# Nanobody mutations at a VapC toxin interface

The target was the type II toxin-antitoxin system VapC family toxin from Candidatus Woesearchaeota archaeon.

Target sequence: MNEYFFDTFALVEINRGNPSYLKYKTSKFVTTLLNLMEFYNVLLREFDLVRSSSEFDFYLGGCVEITPEVIKEAVEFRIRINRNSKFRISYVDAIGYVISQALGIKFLTGDEAFRNIENVEFVK

Starting nanobody, numbered sequentially along the chain: QVQLVESGGGLVQAGGSLRLSCAASGFTVSSYLMAWYRQAPGKEREWVAAIFSRGNTTKYADSVKGRFTISRDNAKNTVYLQMNSLKPEDTAVYYCYVLADRVYWGQGTQVTVSA

This is the structural model for those sequences.
Amino acid sequence: MNEYFFDTFALVEINRGNPSYLKYKTSKFVTTLLNLMEFYNVLLREFDLVRSSSEFDFYLGGCVEITPEVIKEAVEFRIRINRNSKFRISYVDAIGYVISQALGIKFLTGDEAFRNIENVEFVK
Amino acid sequence: QVQLVESGGGLVQAGGSLRLSCAASGFTVSSYLMAWYRQAPGKEREWVAAIFSRGNTTKYADSVKGRFTISRDNAKNTVYLQMNSLKPEDTAVYYCYVLADRVYWGQGTQVTVSA
Repeated sequence: MNEYFFDTFALVEINRGNPSYLKYKTSKFVTTLLNLMEFYNVLLREFDLVRSSSEFDFYLGGCVEITPEVIKEAVEFRIRINRNSKFRISYVDAIGYVISQALGIKFLTGDEAFRNIENVEFVK
Repeated sequence: QVQLVESGGGLVQAGGSLRLSCAASGFTVSSYLMAWYRQAPGKEREWVAAIFSRGNTTKYADSVKGRFTISRDNAKNTVYLQMNSLKPEDTAVYYCYVLADRVYWGQGTQVTVSA
């Protein structure tokens, strides 16, 4: 079974019931608390406090630790890729992408900054 | 200019060992996330092991844990994959990987494990 890193874009689109994301809803996944932080911000704009908290909690089991090594690797990667690209990736995106590469899984996103990056499952 | 050259592949009987080498140029192996992938005929390339640039933390695919070890020799600018207790299922072309401004791959080295 394929396993994916769910970035914030993917979490939002799965929650919204985007048909293009339906097959990922039952996939094995990892994410981070920083992705869930961003996701919660989106949830609070769309739902009340009770529902937003419940949707956030659903994904907690997939969270992996953000270690000092991951942070250093991600910040260095972000500097390299943003220097050479018209798109700028965020710190949260860089952390998620580096975790995905260190675990040998694909980074699931619809963010245009990742469209042509290797080992990305790009879905709009 | 980033270049990765794998070596050390060959034919070995099941239960045997091989050590793969990935000689790097154009960058310092201690500064980047590096990994080994492999690709068996008719299958997708699969991740095998990774080593972080800082602190020498390593990660392994479940299928190779306890049998394979990734390591780094900074003086030789080389990453290794020590493969022990080899199985016919380990037969593949093995590729070295570095995450720099993008992903770079080596040309691959063939490992064949006979029953």

All structures and binding outcomes here were predicted by computation, and none was measured.

## The CDR loops and the target's helices

In round 1, the binder's F52->Y + R54->I variant was predicted to recognize the target far more poorly than the starting design. In CDR2, F52 had packed against target E69, V70 and A102, and R54 had formed a salt bridge with target E76. Neither replacement kept a stable contact, and binder D101 came away from target R80. A hydroxyl had been added at a largely nonpolar contact and a positive charge removed, but the two effects could not be separated. The starting design remained the template, the best design so far.

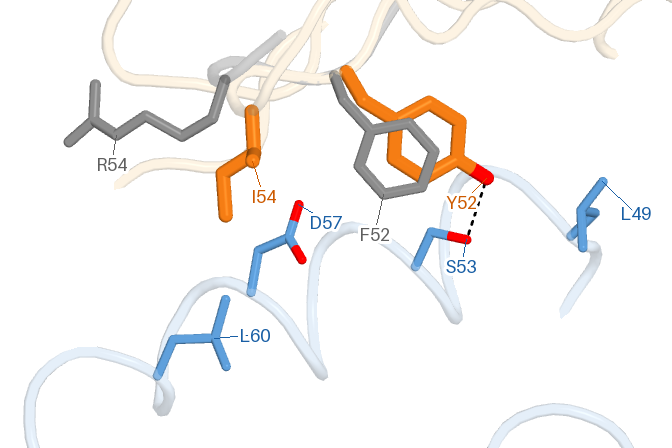
F52->Y + R54->I near target L49, S53, D57 and L60, with the old binder laid onto the new pose, old side chains in gray, new ones in orange and target residues in blue. Only one of the repeated predictions is pictured each time, with dashes for its possible hydrogen bonds; the discussion ignores those that don't recur across predictions.

Round 2 tried Y32->F + A100->M, and modelled binding rose. In CDR1, F32 lay against target R80 as the tyrosine had, so that contact needed no hydroxyl. In CDR3, M100 kept the backbone hydrogen bond to R80. These unchanged contacts did not explain the gain or show which mutation supplied it. Both entered the template.

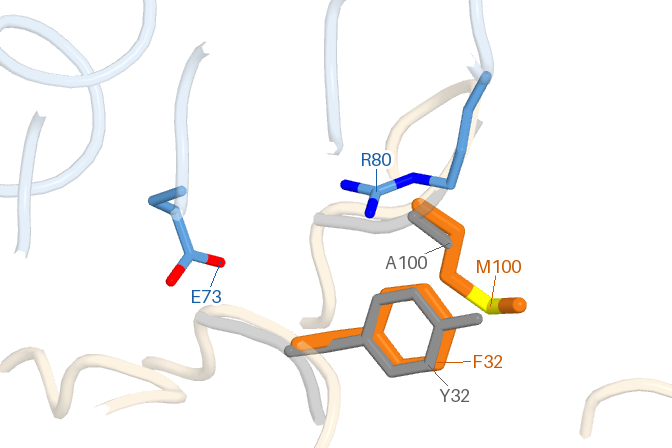
Y32->F + A100->M with target E73 and R80.

For F52->W + V103->T in round 3, predicted affinity fell far below the template's. W52 kept the phenylalanine's partners and also reached target E73 and V98, while T103 in CDR3 added a hydrogen bond to target E118. However, binder L33 stopped packing against E73, binder S53 lost its backbone hydrogen bond to E73, and framework Y37 lost a hydrogen bond to target N119. The bulky indole may have crowded its neighbors, although the threonine could also have contributed.

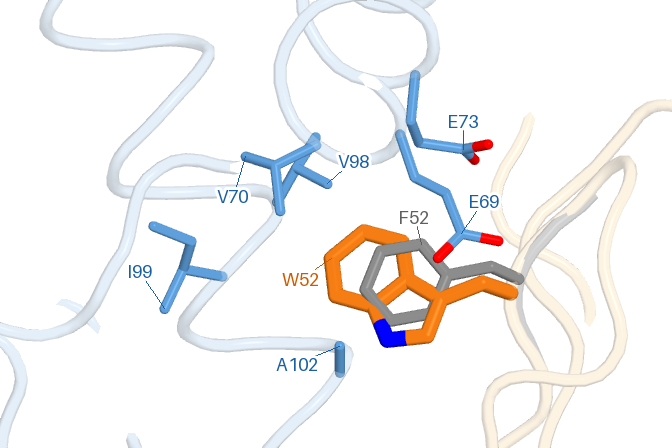
F52->W with target E69, V70, E73, V98, I99 and A102.

In the T57->I + M100->A variant of round 4, computed recognition was much poorer. In CDR2, I57 could only pack against target E69, where threonine had offered a hydrogen bond. The restored A100 still bonded to target R80 through its backbone, but binder D101 lost both its packing against R80 and a hydrogen bond to target N84. The Y37 bond to target N119 went too. Methionine may have helped position CDR3, but this pair could not establish that.

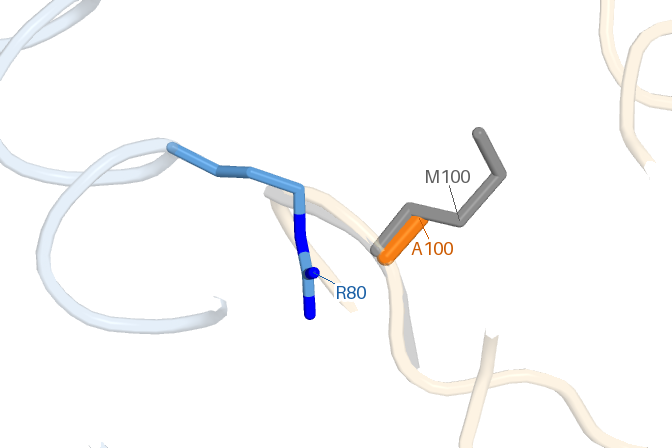
M100->A with target R80.

Round 5 tried T57->R alone, and binding dropped sharply in the model. Arginine might seem a natural partner for target E69, but it only packed there, replacing the hydrogen bond without forming a salt bridge. Binder R54 lost its packing against target K72, and Y37 again let go of target N119. Together with round 4, this suggested that position 57 suited a small polar residue better than a larger one.

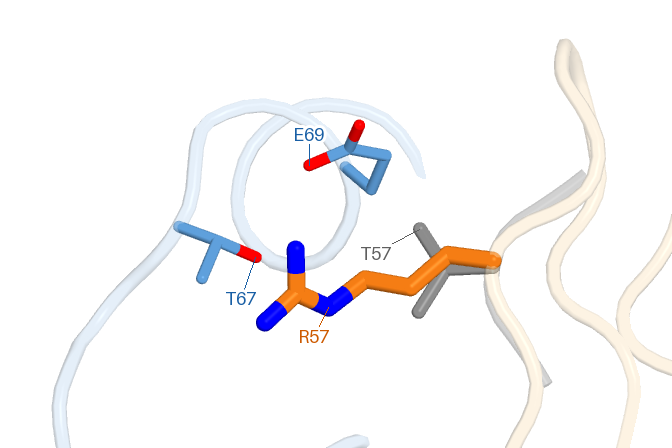
T57->R with target T67 and E69.

## CDR3 beside the target's E118 loop

For V103->I in round 6, predicted affinity rose above the template's. Valine had packed against target E118, and isoleucine kept that contact while extending to N119. The extra carbon probably filled a little space against this loop, since even polar residues offer nonpolar surface along their side chains. I103 was carried forward.

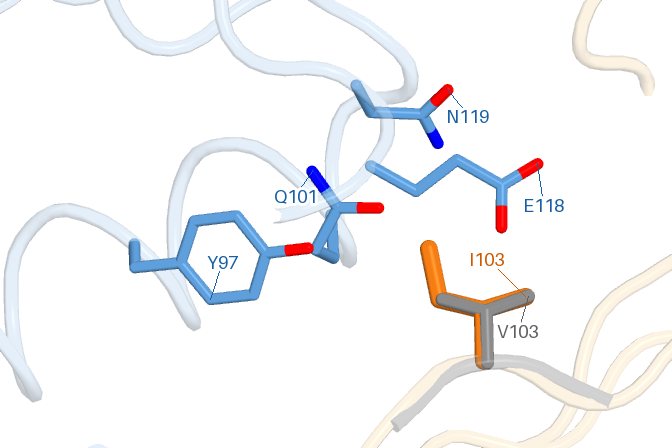
V103->I with target Y97, Q101, E118 and N119.

## The CDR2 tip and CDR1

In round 7, the S53->N + R54->K variant left predicted recognition about the same. Binder S53 had hydrogen bonded to target E73 through both backbone and side chain. N53 gave up the backbone bond but reached both E73 and E76. K54 did what arginine had done, packing against target K72 and forming a salt bridge with E76. The acidic patch seemed to accept either set of donors, and the template was unchanged.

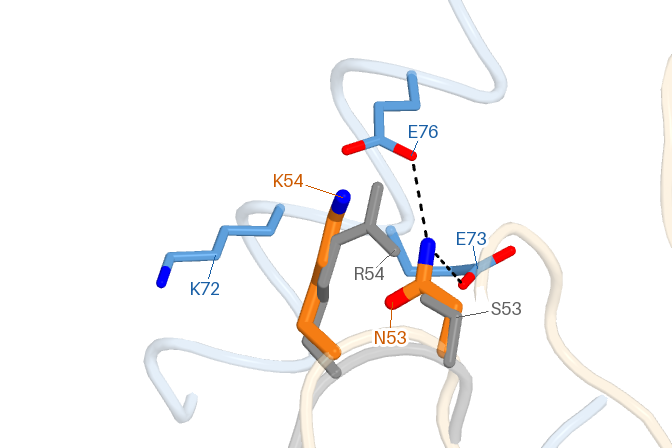
S53->N + R54->K with target K72, E73 and E76.

Round 8 tried R54->A, and modelled binding held roughly steady. Alanine only grazed target E69, K72 and E73. The salt bridge to E76 and the packing against K72 were gone, as was binder I103's contact with target N119. The bridge therefore seemed to contribute little, as often happens when water competes for the charges. This also made the missing charge an unlikely sole cause of the loss in round 1. The template kept R54.

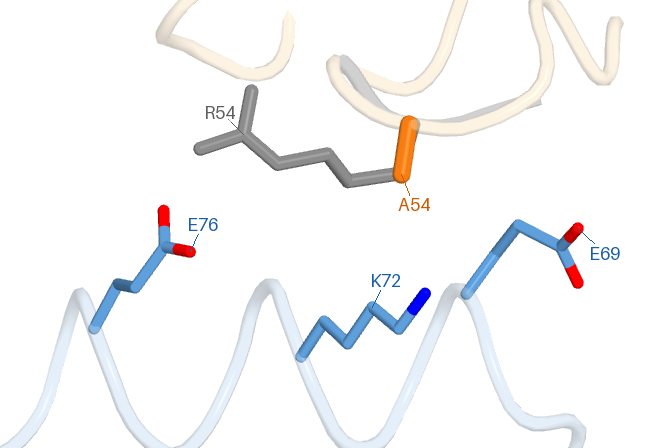
R54->A with target E69, K72 and E76.

For S31->T in round 9, computed affinity stayed about level. Both serine and threonine at this CDR1 position merely brushed target E76, so the added methyl had little to engage. Binder R54 lost its packing against target K72 at no apparent cost. The mutation was not kept.

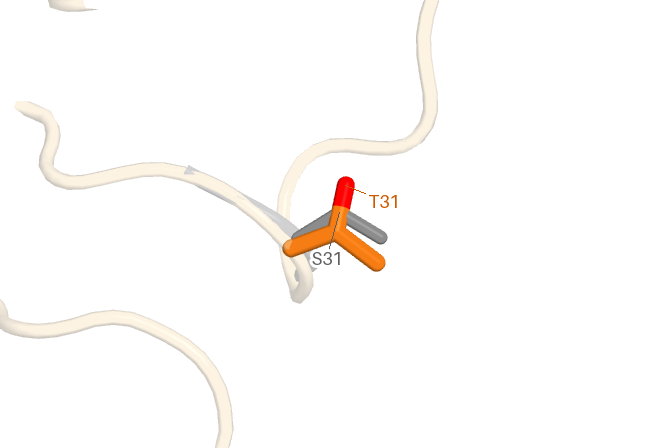
S31->T, with no target residue close enough to be drawn.

## The surface around target E73, F77 and A102

In the L33->N variant of round 10, predicted recognition was far poorer. In CDR1, L33 had packed against target E73, Q101 and A102 and made a backbone hydrogen bond to E73. With asparagine, the complex could not be modelled with confidence, so no new contacts could be read. An amide of similar size was probably a poor substitute for leucine's nonpolar surface.

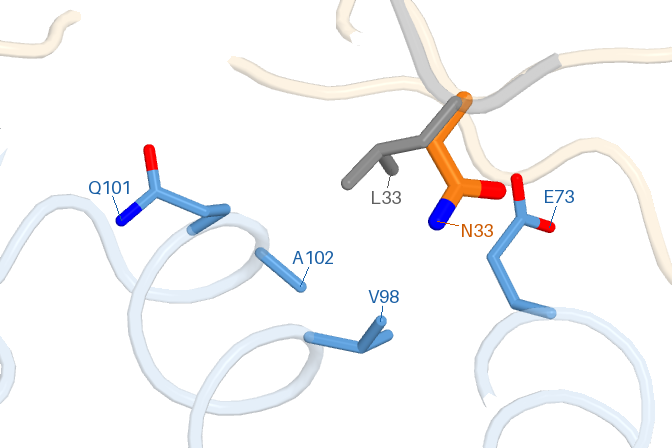
L33->N laid onto the earlier design's pose, with target E73, V98, Q101 and A102.

Round 11 tried N56->T + L99->F, and modelled binding dropped steeply. N56 in CDR2 had only skimmed target E69. L99 in CDR3 had nestled against target F77, Y97 and Q101, with its backbone hydrogen bonded to R80. The variant had no reliable placement on the target. Leucine's more extensive contacts made its replacement the likelier cause, though neither mutation was tested alone.

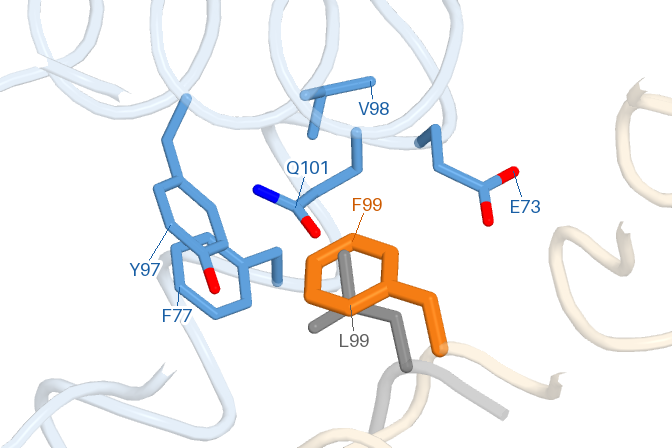
L99->F with target E73, F77, Y97, V98 and Q101.

For L33->I in round 12, predicted affinity fell a long way. Isoleucine still packed against target E73 but lost the backbone hydrogen bond and no longer reached Q101 or A102. Binder R54 also stopped packing against target K72, as did framework W105 against target E118. Isoleucine has leucine's composition but branches closer to the backbone, so the site appeared to require a particular shape as well as hydrophobicity.

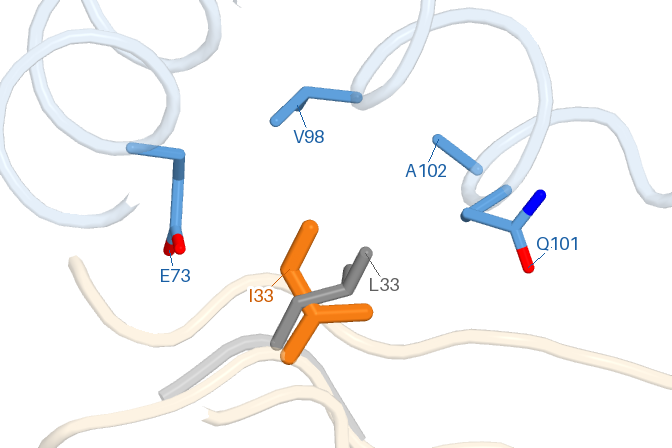
L33->I with target E73, V98, Q101 and A102.

In round 13, the G55->A + L99->R variant had poorer computed recognition. Binder G55 in CDR2 had made a backbone hydrogen bond to target E69, whereas A55 held no lasting contact. The nanobody adopted a different pose, with R99 against target S54, E55 and F58 and salt bridged to E55. A charged side chain may have been unwelcome beside target F77 and Y97, or alanine may have strained the CDR2 turn. The new salt bridge belonged to another site and did not make up for leaving the old one.

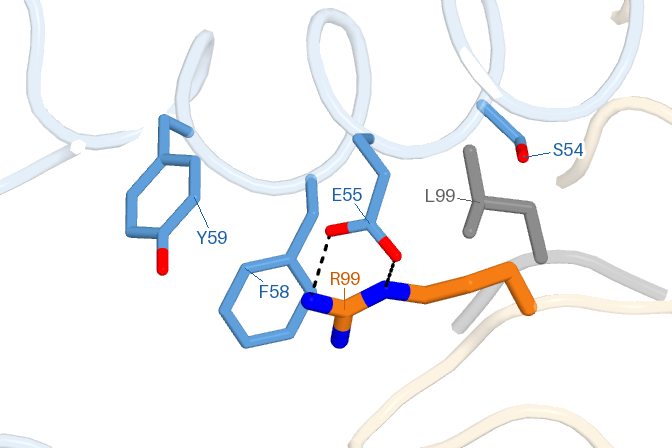
L99->R near target S54, E55, F58 and Y59, with the old binder laid onto the new pose.

Round 14 tried F52->L + R54->K, and binding rose in the model. L52 still packed against target E69 and V70 but no longer against A102. K54 kept the K72 packing and the E76 salt bridge and added packing against E69. The gain came even though binder L33 lost target Q101 and binder T57 lost its hydrogen bond to E69, so that bond was evidently dispensable here. Position 54 had been tolerant in rounds 7 and 8, which hinted that the smaller residue at 52 fitted better, but L52 was never tested alone. Both mutations joined the template.

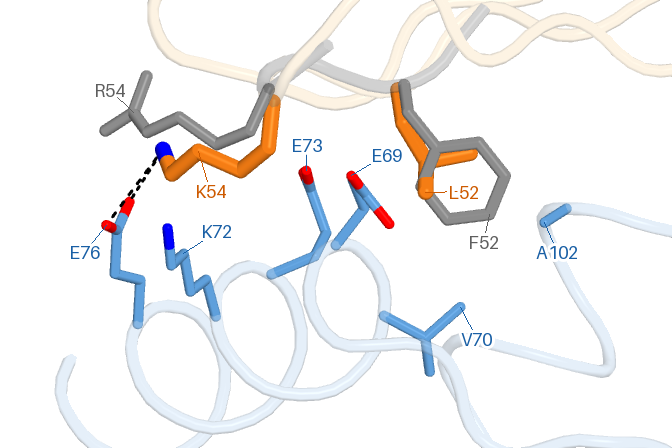
F52->L + R54->K with target E69, V70, K72, E73, E76 and A102.

## CDR3 and CDR1 around target Q101

For the binder's Y97->R + L99->F in round 15, predicted affinity fell sharply. Binder Y97 in CDR3 had hydrogen bonded to target Q101, but R97 only grazed Q101 and N119. F99 touched target F77 and Y97 while losing Q101 and the backbone bond to R80. Binder L33 shifted its packing from target E73 to Q101, and binder K59 gained target L103, but Y37 and D101 parted from target N119 and R80, respectively. As in round 11, the ring at 99 may have fitted poorly and displaced the loop.

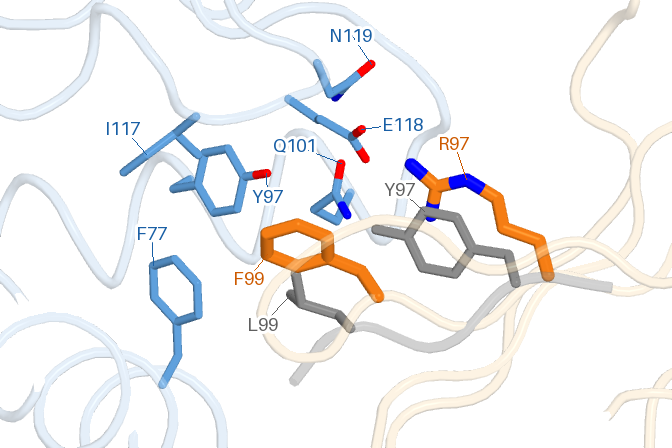
Y97->R + L99->F with target F77, Y97, Q101, I117, E118 and N119.

In the L33->E variant of round 16, modelled recognition was much poorer. Glutamate kept the backbone bond to target E73, packed against Q101 and A102, and even hydrogen bonded to the A102 backbone. It also placed a negative charge close to E73, and binder W105 lost its packing against target E118. Repulsion and the cost of stripping water from a carboxylate probably outweighed the new bond.

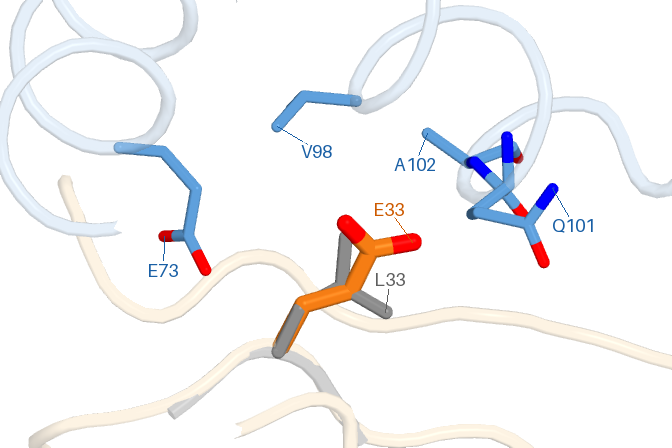
L33->E with target E73, V98, Q101 and A102.

Round 17 tried Y97->R + L99->V in the binder, and predicted binding dropped heavily. This time R97 did hydrogen bond to target Q101. The shorter V99 kept target F77 and the backbone bond to R80 but did not reach target Y97 or Q101. Binder L33 lost its packing against target E73, and both Y37 and I103 lost target N119. Preserving the hydrogen bonds at 97 and 99 was not enough, possibly because the packing around them had loosened.

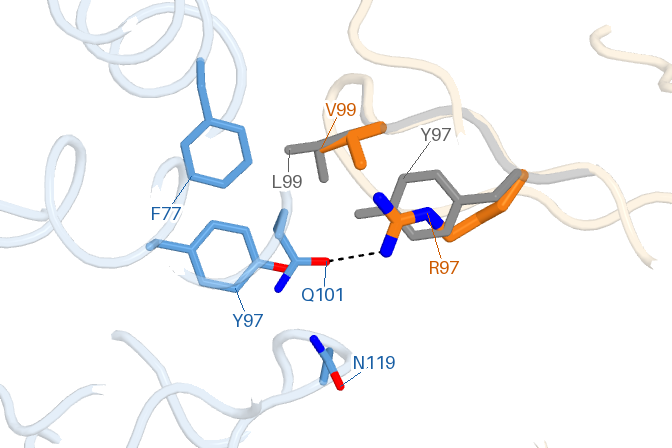
Y97->R + L99->V with target F77, Y97, Q101 and N119.

For the binder's Y97->L + L99->G in round 18, computed affinity fell far below the template's. No trustworthy pose emerged. Leucine at 97 had no hydroxyl to offer target Q101, and glycine at 99 had no side chain to set against target F77 and Y97. Glycine may also have made CDR3 more flexible.

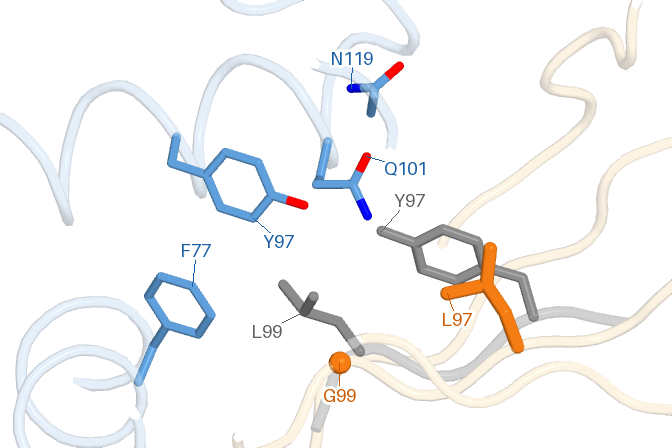
Y97->L + L99->G with target F77, Y97, Q101 and N119.

In round 19, the binder's Y97->F + L99->I variant was predicted to recognize the target far less well. Without the hydroxyl, F97 only brushed target Q101 and N119. I99 retained target F77, Q101 and the backbone bond to R80 but missed target Y97. Binder I103 and W105 lost their packing against target N119 and E118, respectively. Even these conservative changes were not tolerated together, and their separate costs remained unknown.

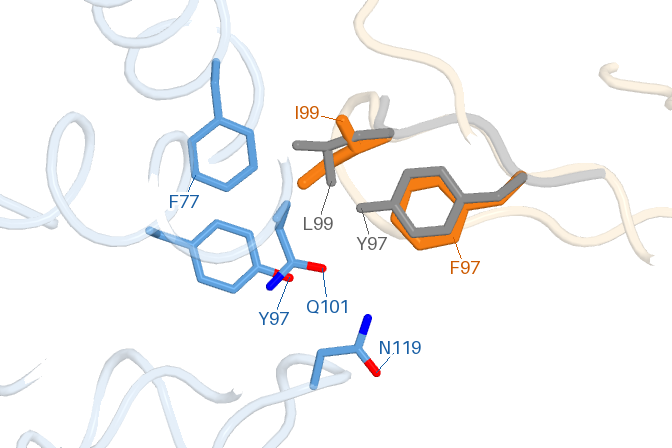
Y97->F + L99->I with target F77, Y97, Q101 and N119.

## The resulting design and the target's preferences

The best design was the template from round 14, carrying Y32->F + F52->L + R54->K + A100->M + V103->I. Its interface was modelled with confidence, and its predicted binding was far better than the starting design's.

Final sequence: QVQLVESGGGLVQAGGSLRLSCAASGFTVSSFLMAWYRQAPGKEREWVAAILSKGNTTKYADSVKGRFTISRDNAKNTVYLQMNSLKPEDTAVYYCYVLMDRIYWGQGTQVTVSA

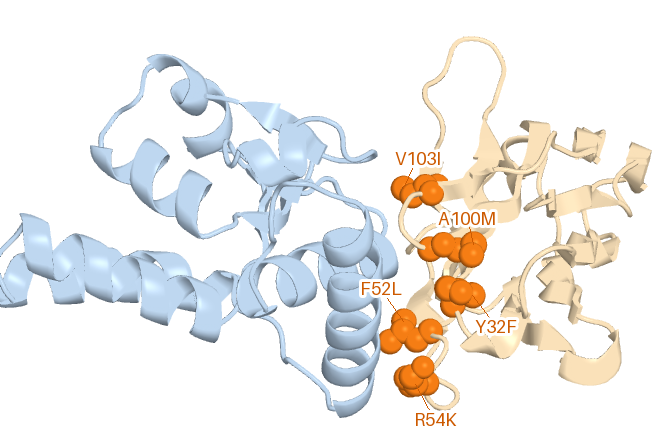
The whole final complex, with the target in pale blue, the binder in pale orange and side chains that differ from the start as orange spheres.

The predictions favored closely fitting nonpolar side chains against the target's helices. The clearest case was binder L33, beside target E73 and A102, where a polar residue, an acid and a differently branched isomer each fared much worse. They also favored keeping binder L99 against target F77, Y97 and Q101, together with binder Y97 and its hydrogen bond to Q101, although both were only ever changed alongside another residue. Isoleucine was preferred to valine at binder 103, beside target E118 and N119. In paired mutations, the favored choices were F32 with M100 around target R80, and L52 against target E69 and V70 with K54 beside it.

Binder positions 31, 53 and 54 appeared tolerant of the changes that left their neighbors' packing in place. The predictions argued against tyrosine or tryptophan at 52, larger replacements for T57, and a negative charge near target E73. Added hydrogen bonds and salt bridges did not rescue variants that disturbed the surrounding fit.